Q: What is the starting design, and how does it sit on its target, a bacterial HPt domain-containing protein?

Target: MNELKYDIKKIVEFLGGGIDETIIASLIGIFVSSVNDEFPAFAEAVAADDRSAIHKIGHKLKGSSANLGFEYFRKLCEDLEQHARNDLDFDYKAAFEQLGTEKQSIEEWFDSVKADYGL

Starting binder: MSRDRDRERRLARIRRRYIRLLLLAAQGFLRRNAGDRGARADEQYEELLQLVVDFAAELDDYDDPEELFAPFEALKEAFAEVAR

Folding the sequences together gives this model.
Amino acid sequence: MNELKYDIKKIVEFLGGGIDETIIASLIGIFVSSVNDEFPAFAEAVAADDRSAIHKIGHKLKGSSANLGFEYFRKLCEDLEQHARNDLDFDYKAAFEQLGTEKQSIEEWFDSVKADYGL
Amino acid sequence: MSRDRDRERRLARIRRRYIRLLLLAAQGFLRRNAGDRGARADEQYEELLQLVVDFAAELDDYDDPEELFAPFEALKEAFAEVAR
């Protein structure tokens, strides 16, 4: 078995324990759905160099991911958010492409495990 | 610099604690409805978890632990209403 990049048991531990893994799996499903709902607007904001929208959407997704321990996703959101907030020249397209890759990685991992939790 | 880092770590722990308390409440709802699951109970459960995701997204708007209390109390009331 390949080593998993993500692990629901580790997320339970990150949150302090005592939470059924099924609850965490359901929460991850809602998080993934929320990211998918926001991603078209985020992509449009990046393409248009809309700093206000990049800041706003990046901030939201940073907060959502932080409490599930998706640290690399959170960091990419933070980078996009902070550069846009400060109106800095930055390769927003490259950073957003990396965020898209990480989003896909989370989705593929979740798809591989969600059946274990009735999803 | 060190004080700022310590405050951020404390704030992050408080945020996680509030998220954990809401998830434990959702767990209690699920246990109370075990074996009697209908479409309404499934919708209520998803709504509870959506409230948690939305709250998690809002938590970075607050830089002071005392500012988290009122939003958290309001969310607990919303939880109770959804779970009714």

A: It is a helical minibinder. Its first helix meets the target's F14, G16–D20 loop, I23, L27 and N67. Its second lies along the target's S26, L27 and I30 and reaches H59, K60 and K62. All structures here are modeled, so every binding effect is a prediction, not a measurement. Residues belong to the binder unless assigned to the target.

Q: R20 hydrogen-bonds to the target's G17 backbone, and A57 rests on target K60. Should R20→T with A57→S bind worse than the starting baseline?

A: Yes, it is predicted to. S57 keeps its contact, but T20 shifts to target L15 and I19, perhaps being too short to follow the loop.

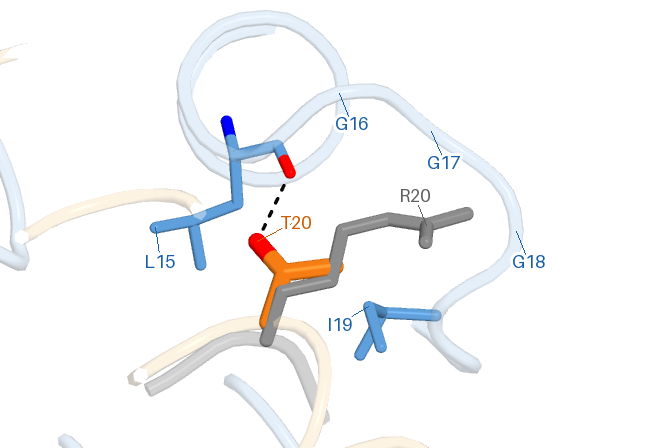
R20→T beside target L15–I19, with the old side chain gray, the new orange and the target blue. Only one of the repeated predictions is pictured each time, with dashes for its possible hydrogen bonds; the text counts only contacts that most of the models share.

Q: I19 lies against target N67, and A57 against target K60. Briefly, I19→S with A57→V and binding?

A: About the same in the prediction, so the baseline stays. S19 hydrogen-bonds to target N67 and V57 adds target G63, possibly offsetting contacts lost at V52 and A56. D60 also comes near the target's like-charged E81.

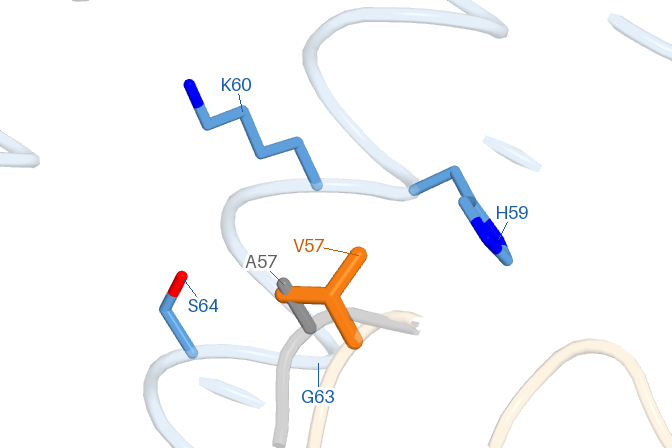
A57→V with target H59, K60, G63 and S64.

Q: R20 holds the target's loop, while A39 has no steady contact. Does R20→G with A39→G weaken or strengthen association?

A: The prediction is weaker. G20 only grazes target L15 and I19, losing the hydrogen bond, and both glycines may loosen their helices.

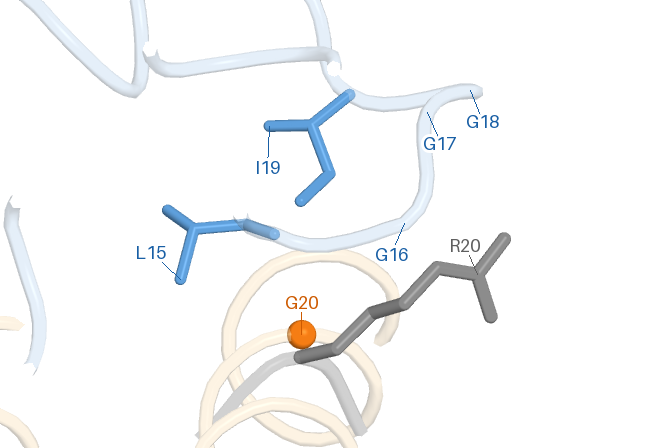
R20→G beside target L15–I19.

Q: R16 leans on target F14, and L30 brushes target I23. Does R16→H with L30→P retain, exceed or fall short of baseline binding?

A: It is predicted to fall far short, with no reliable placement on the target. Proline could disrupt the first helix, though histidine may contribute.

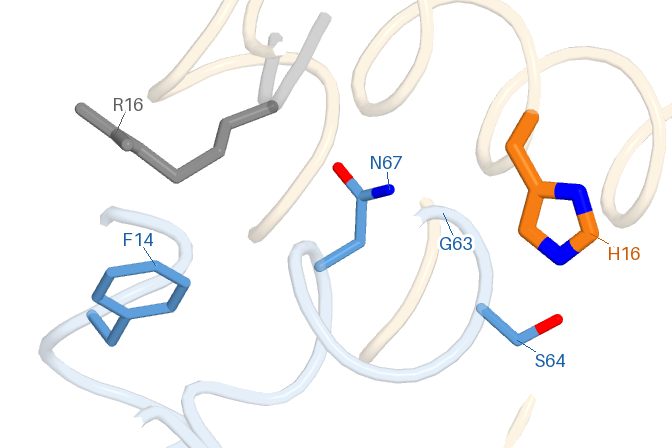
R16→H, overlaid on the earlier pose, with target F14 and N67.

Q: D60 forms a salt bridge with target K62, and L75, in the third helix, has no steady contact. Should D60→G with L75→A bind worse?

A: No, it should bind better, and it becomes the baseline. G60 merely skims target H59, and A75 stays off the interface. The contacts don't explain the gain, but the salt bridge appears dispensable.

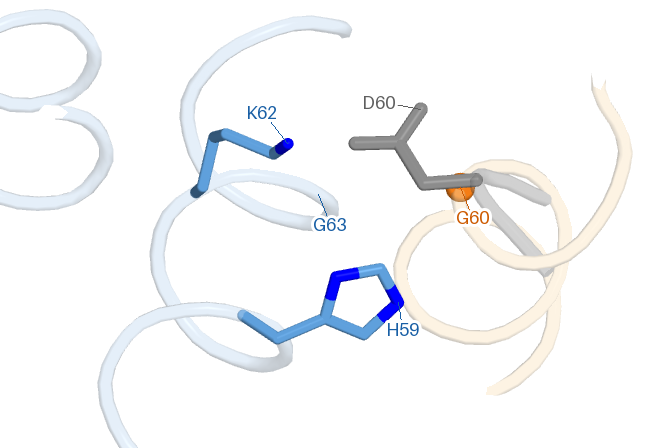
D60→G with target H59, K62 and G63.

Q: E46 grazes target I30, and A57 meets target K60. What do E46→K and A57→P do to binding?

A: They impair it in the model. K46 still only grazes, while P57 leaves target K60 and scarcely reaches target H59. Proline may distort the second helix.

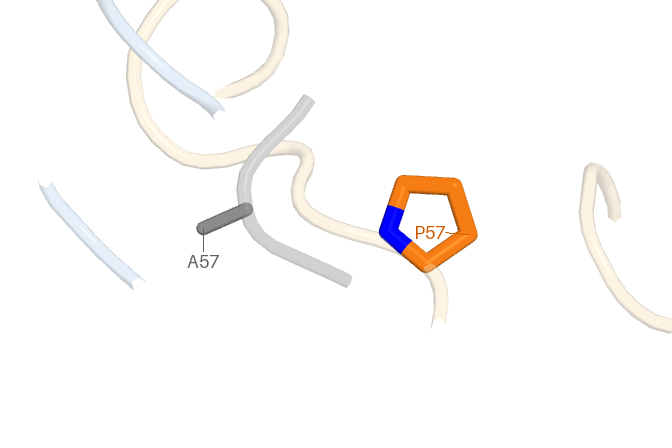
A57→P, with the old binder overlaid on the new pose and no target residue near enough to draw.

Q: L24 touches target I19, and L30 now sits against target I23. Do L24→F and L30→F weaken or strengthen association?

A: Predicted binding weakens greatly, and no dependable pose emerges. The rings may be too bulky for these leucine sites.

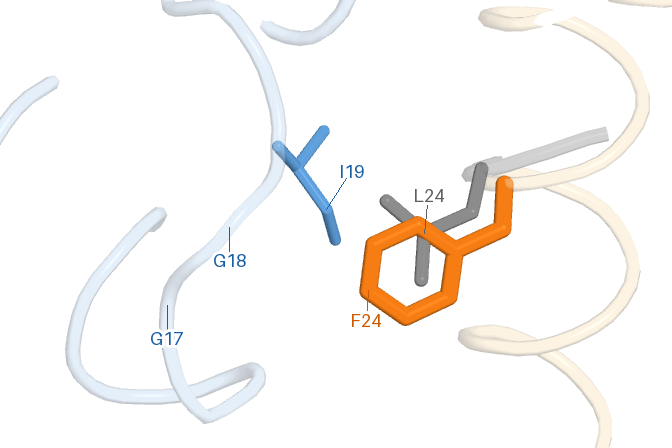
L24→F with target G17, G18 and I19.

Q: Q27 hydrogen-bonds to the target's G18 and D20 backbone, while L24, V53 and A57 touch target I19, I30 and K60, respectively. How does L24→V, Q27→E, V53→A and A57→I compare with the baseline?

A: It falls far short in the prediction. V24 loses contact, and E27 trades its hydrogen bonds for a likely repulsion from target D20. A53 and I57 keep their partners, but L49 and V52 come off target L27.

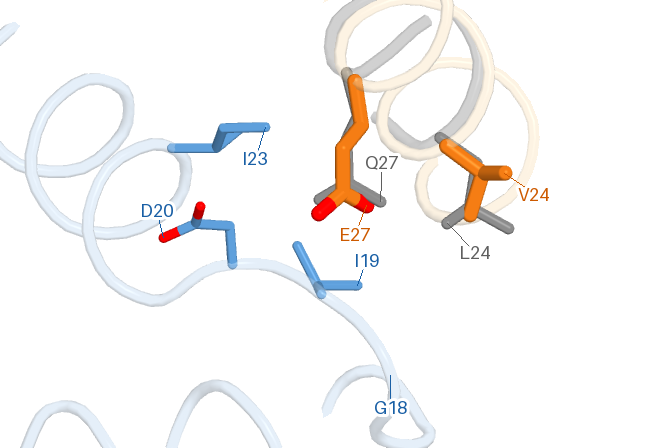
Q27→E and L24→V with target G18, I19, D20 and I23.

Q: R16 meets target F14, R20 holds the target's loop, Q50 grazes target I30, and D61 hydrogen-bonds to target H59. Should R16→K, R20→H, Q50→M and D61→F bind worse?

A: Yes, far worse by prediction. All four still touch the target, and K16 adds a bond to the target's F14 backbone. However, H20 loses the hydrogen bond to target G16 and F61 the one to target H59, which may account for part of the drop.

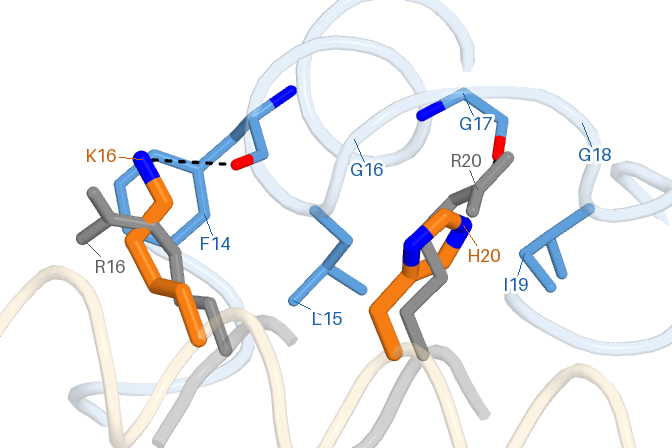
R20→H and R16→K along target F14–I19.

Q: L24 covers target I19, and V53 target I30. Briefly, L24→P with V53→A and binding?

A: Heavily impaired in the model. A53 keeps its contact, but P24 has none, L23 leaves target L27, and D61 loses its hydrogen bond. Proline plausibly disturbs the first helix.

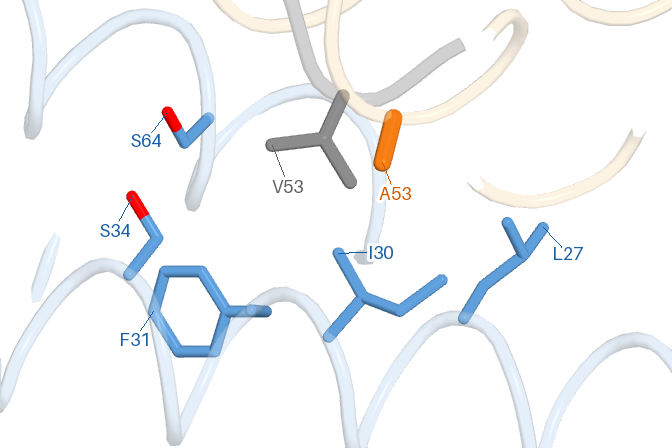
V53→A with target L27, I30, F31, S34 and S64.

Q: I19 touches target N67, and Q27 bonds to the target's loop. Does I19→L with Q27→M weaken or strengthen association?

A: It is expected to weaken it sharply. L19 adds target L15, and M27 lies against target I19 and I23, but R20 and L24 lose target I19. Methionine cannot reproduce glutamine's hydrogen bonds, a likely cost.

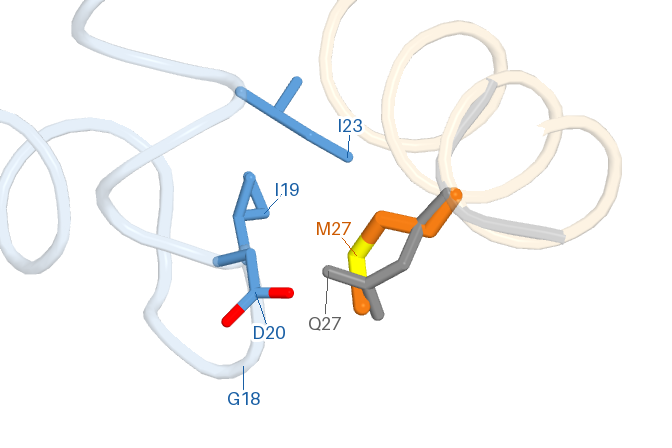
Q27→M with target G18, I19, D20 and I23.

Q: R16 rests on target F14, and V52 on target L27. Does R16→M with V52→L retain baseline binding?

A: No, it is predicted to fall far short. Both keep their partners, and R31 gains a salt bridge to target D20, yet R20, L23 and L24 lose packing. The larger L52 may push the first helix out of position.

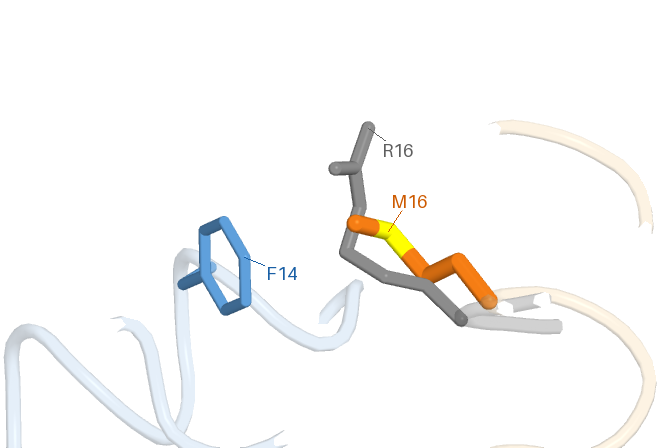
R16→M beside target F14.

Q: R16 meets target F14, Q27 bonds to the target's loop, L49 spans target S26, L27 and I30, and Q50 brushes target I30. Should R16→E, Q27→L, L49→Y and Q50→N bind worse?

A: Yes, it should bind far worse, and its placement is uncertain. Leucine cannot supply Q27's hydrogen bonds and tyrosine may crowd the target's helix, but no single change can be blamed.

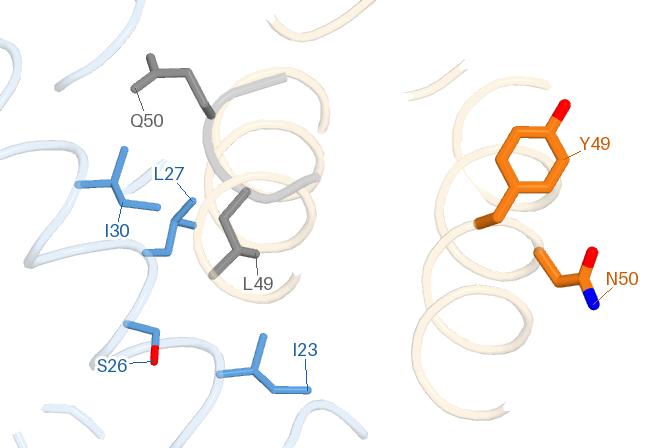
L49→Y and Q50→N, overlaid on the earlier pose, with target I23, S26, L27 and I30.

Q: R16 and I19 contact target F14 and N67. What is the effect of R16→M with I19→Q?

A: A large predicted loss, without a trustworthy pose. Serine at 19 appears tolerated, so polarity alone is an unlikely cause. Glutamine's length or the missing arginine may matter more.

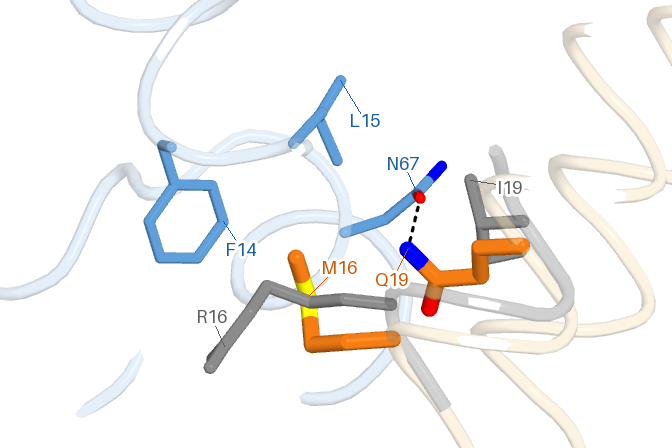
I19→Q and R16→M with target F14, L15 and N67.

Q: I19 touches target N67, Y45 now only skims target I23 and S26, and A26 and E77 have no steady contact. Do I19→V, A26→I, Y45→F and E77→A weaken or strengthen association?

A: They strengthen it in the prediction, and all four enter the baseline. V19 keeps target N67, I26 reaches target I23, F45 settles on target S26, and Q50 closes on target I30. A77 stays clear. Broader nonpolar packing probably helps, though no change is isolated.

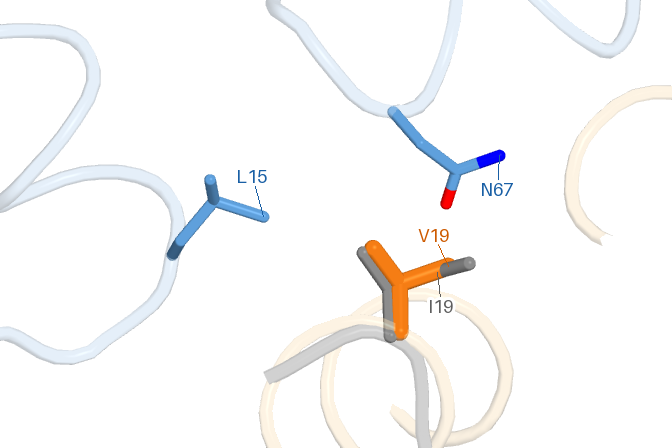
I19→V with target L15 and N67.

Q: L23 sits on target I19 and L27, and I26 on target I23. Does L23→W with I26→L retain, exceed or fall short of baseline binding?

A: The model puts it far short and finds no convincing pose. Tryptophan may be too large for the middle of the interface.

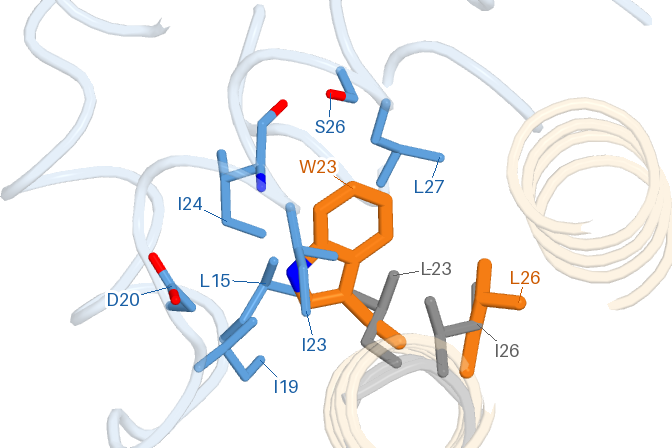
L23→W and I26→L, overlaid on the earlier pose, with target I19, I23 and L27.

Q: E46 grazes target I30, and P71 in the third helix has no steady contact. Should E46→R with P71→A bind worse?

A: No, it should bind better, and both changes are kept. R46 still only grazes and A71 stays clear, but V53 gains target L27. Alanine may steady the helix, or the charge reversal may suit this acidic target, although lysine at 46 accompanies a loss when paired with proline at 57.

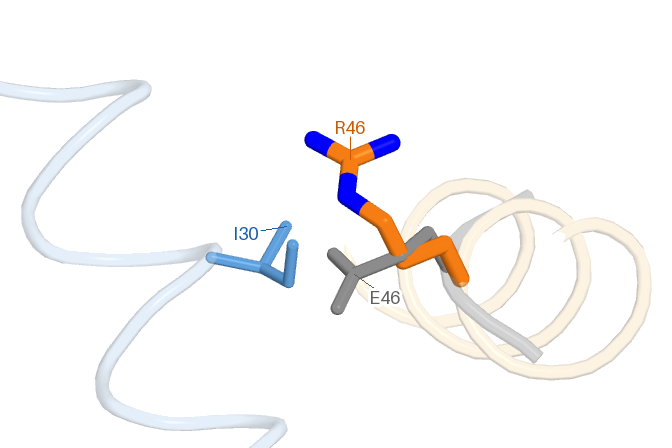
E46→R beside target I30.

Q: R15 and R46 brush target N67 and I30, while L30 and F45 rest on target I23 and S26. Briefly, R15→Q, L30→I, F45→M and R46→F and binding?

A: Impaired, by prediction. Q15 changes little, F46 gains packing on target I30, and L59 reaches target H59 and G63. But I30 and I26 lose target I23, M45 loosens from target S26, and V53 leaves target L27. These losses probably outweigh the gains.

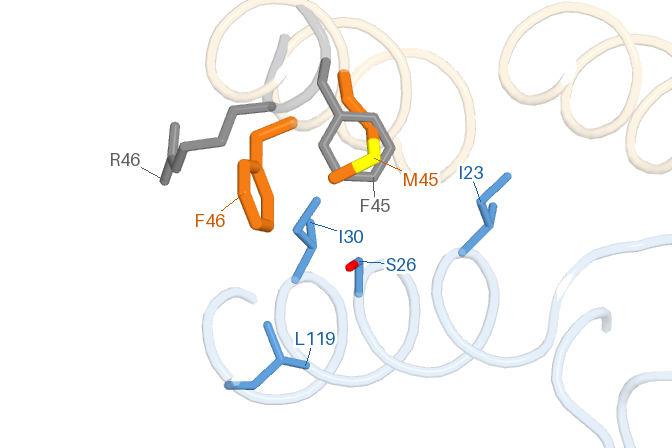
R46→F and F45→M with target I23, S26, I30 and L119.

Q: Which design is best overall?

A: The one carrying I19→V, A26→I, Y45→F, E46→R, D60→G, P71→A, L75→A and E77→A. It is predicted to bind far better than the start, with a confidently modeled interface.

Final binder: MSRDRDRERRLARIRRRYVRLLLLAIQGFLRRNAGDRGARADEQFRELLQLVVDFAAELGDYDDPEELFAAFEAAKAAFAEVAR

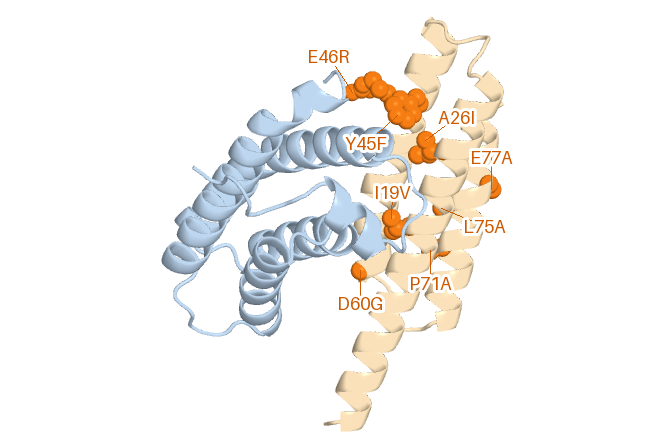
The final complex, with the target pale blue, the binder pale orange and changed side chains as orange spheres.

Q: What does this target want from a binder?

A: The predictions favor closely fitted aliphatic side chains over the target's I19, I23, L27 and I30, supplied by L23, L24, I26, L30, L49, V52 and V53, with F45 on target S26. The target's glycine-rich loop offers backbone groups to hydrogen-bond partners, which suits R20 and neutral Q27. The favored design also keeps R16 on target F14, compact V19 and A56 at target N67, A57 at target K60, and D61 bonded to target H59. A salt bridge to target K62 seems unnecessary.

The predictions disfavor prolines within the contacting helices, bulky rings at 23, 24, 30 or 49, negative charge at 27 near target D20, and replacing R16, R20 or Q27. Since the changes come in groups, each preference for a single position remains an inference.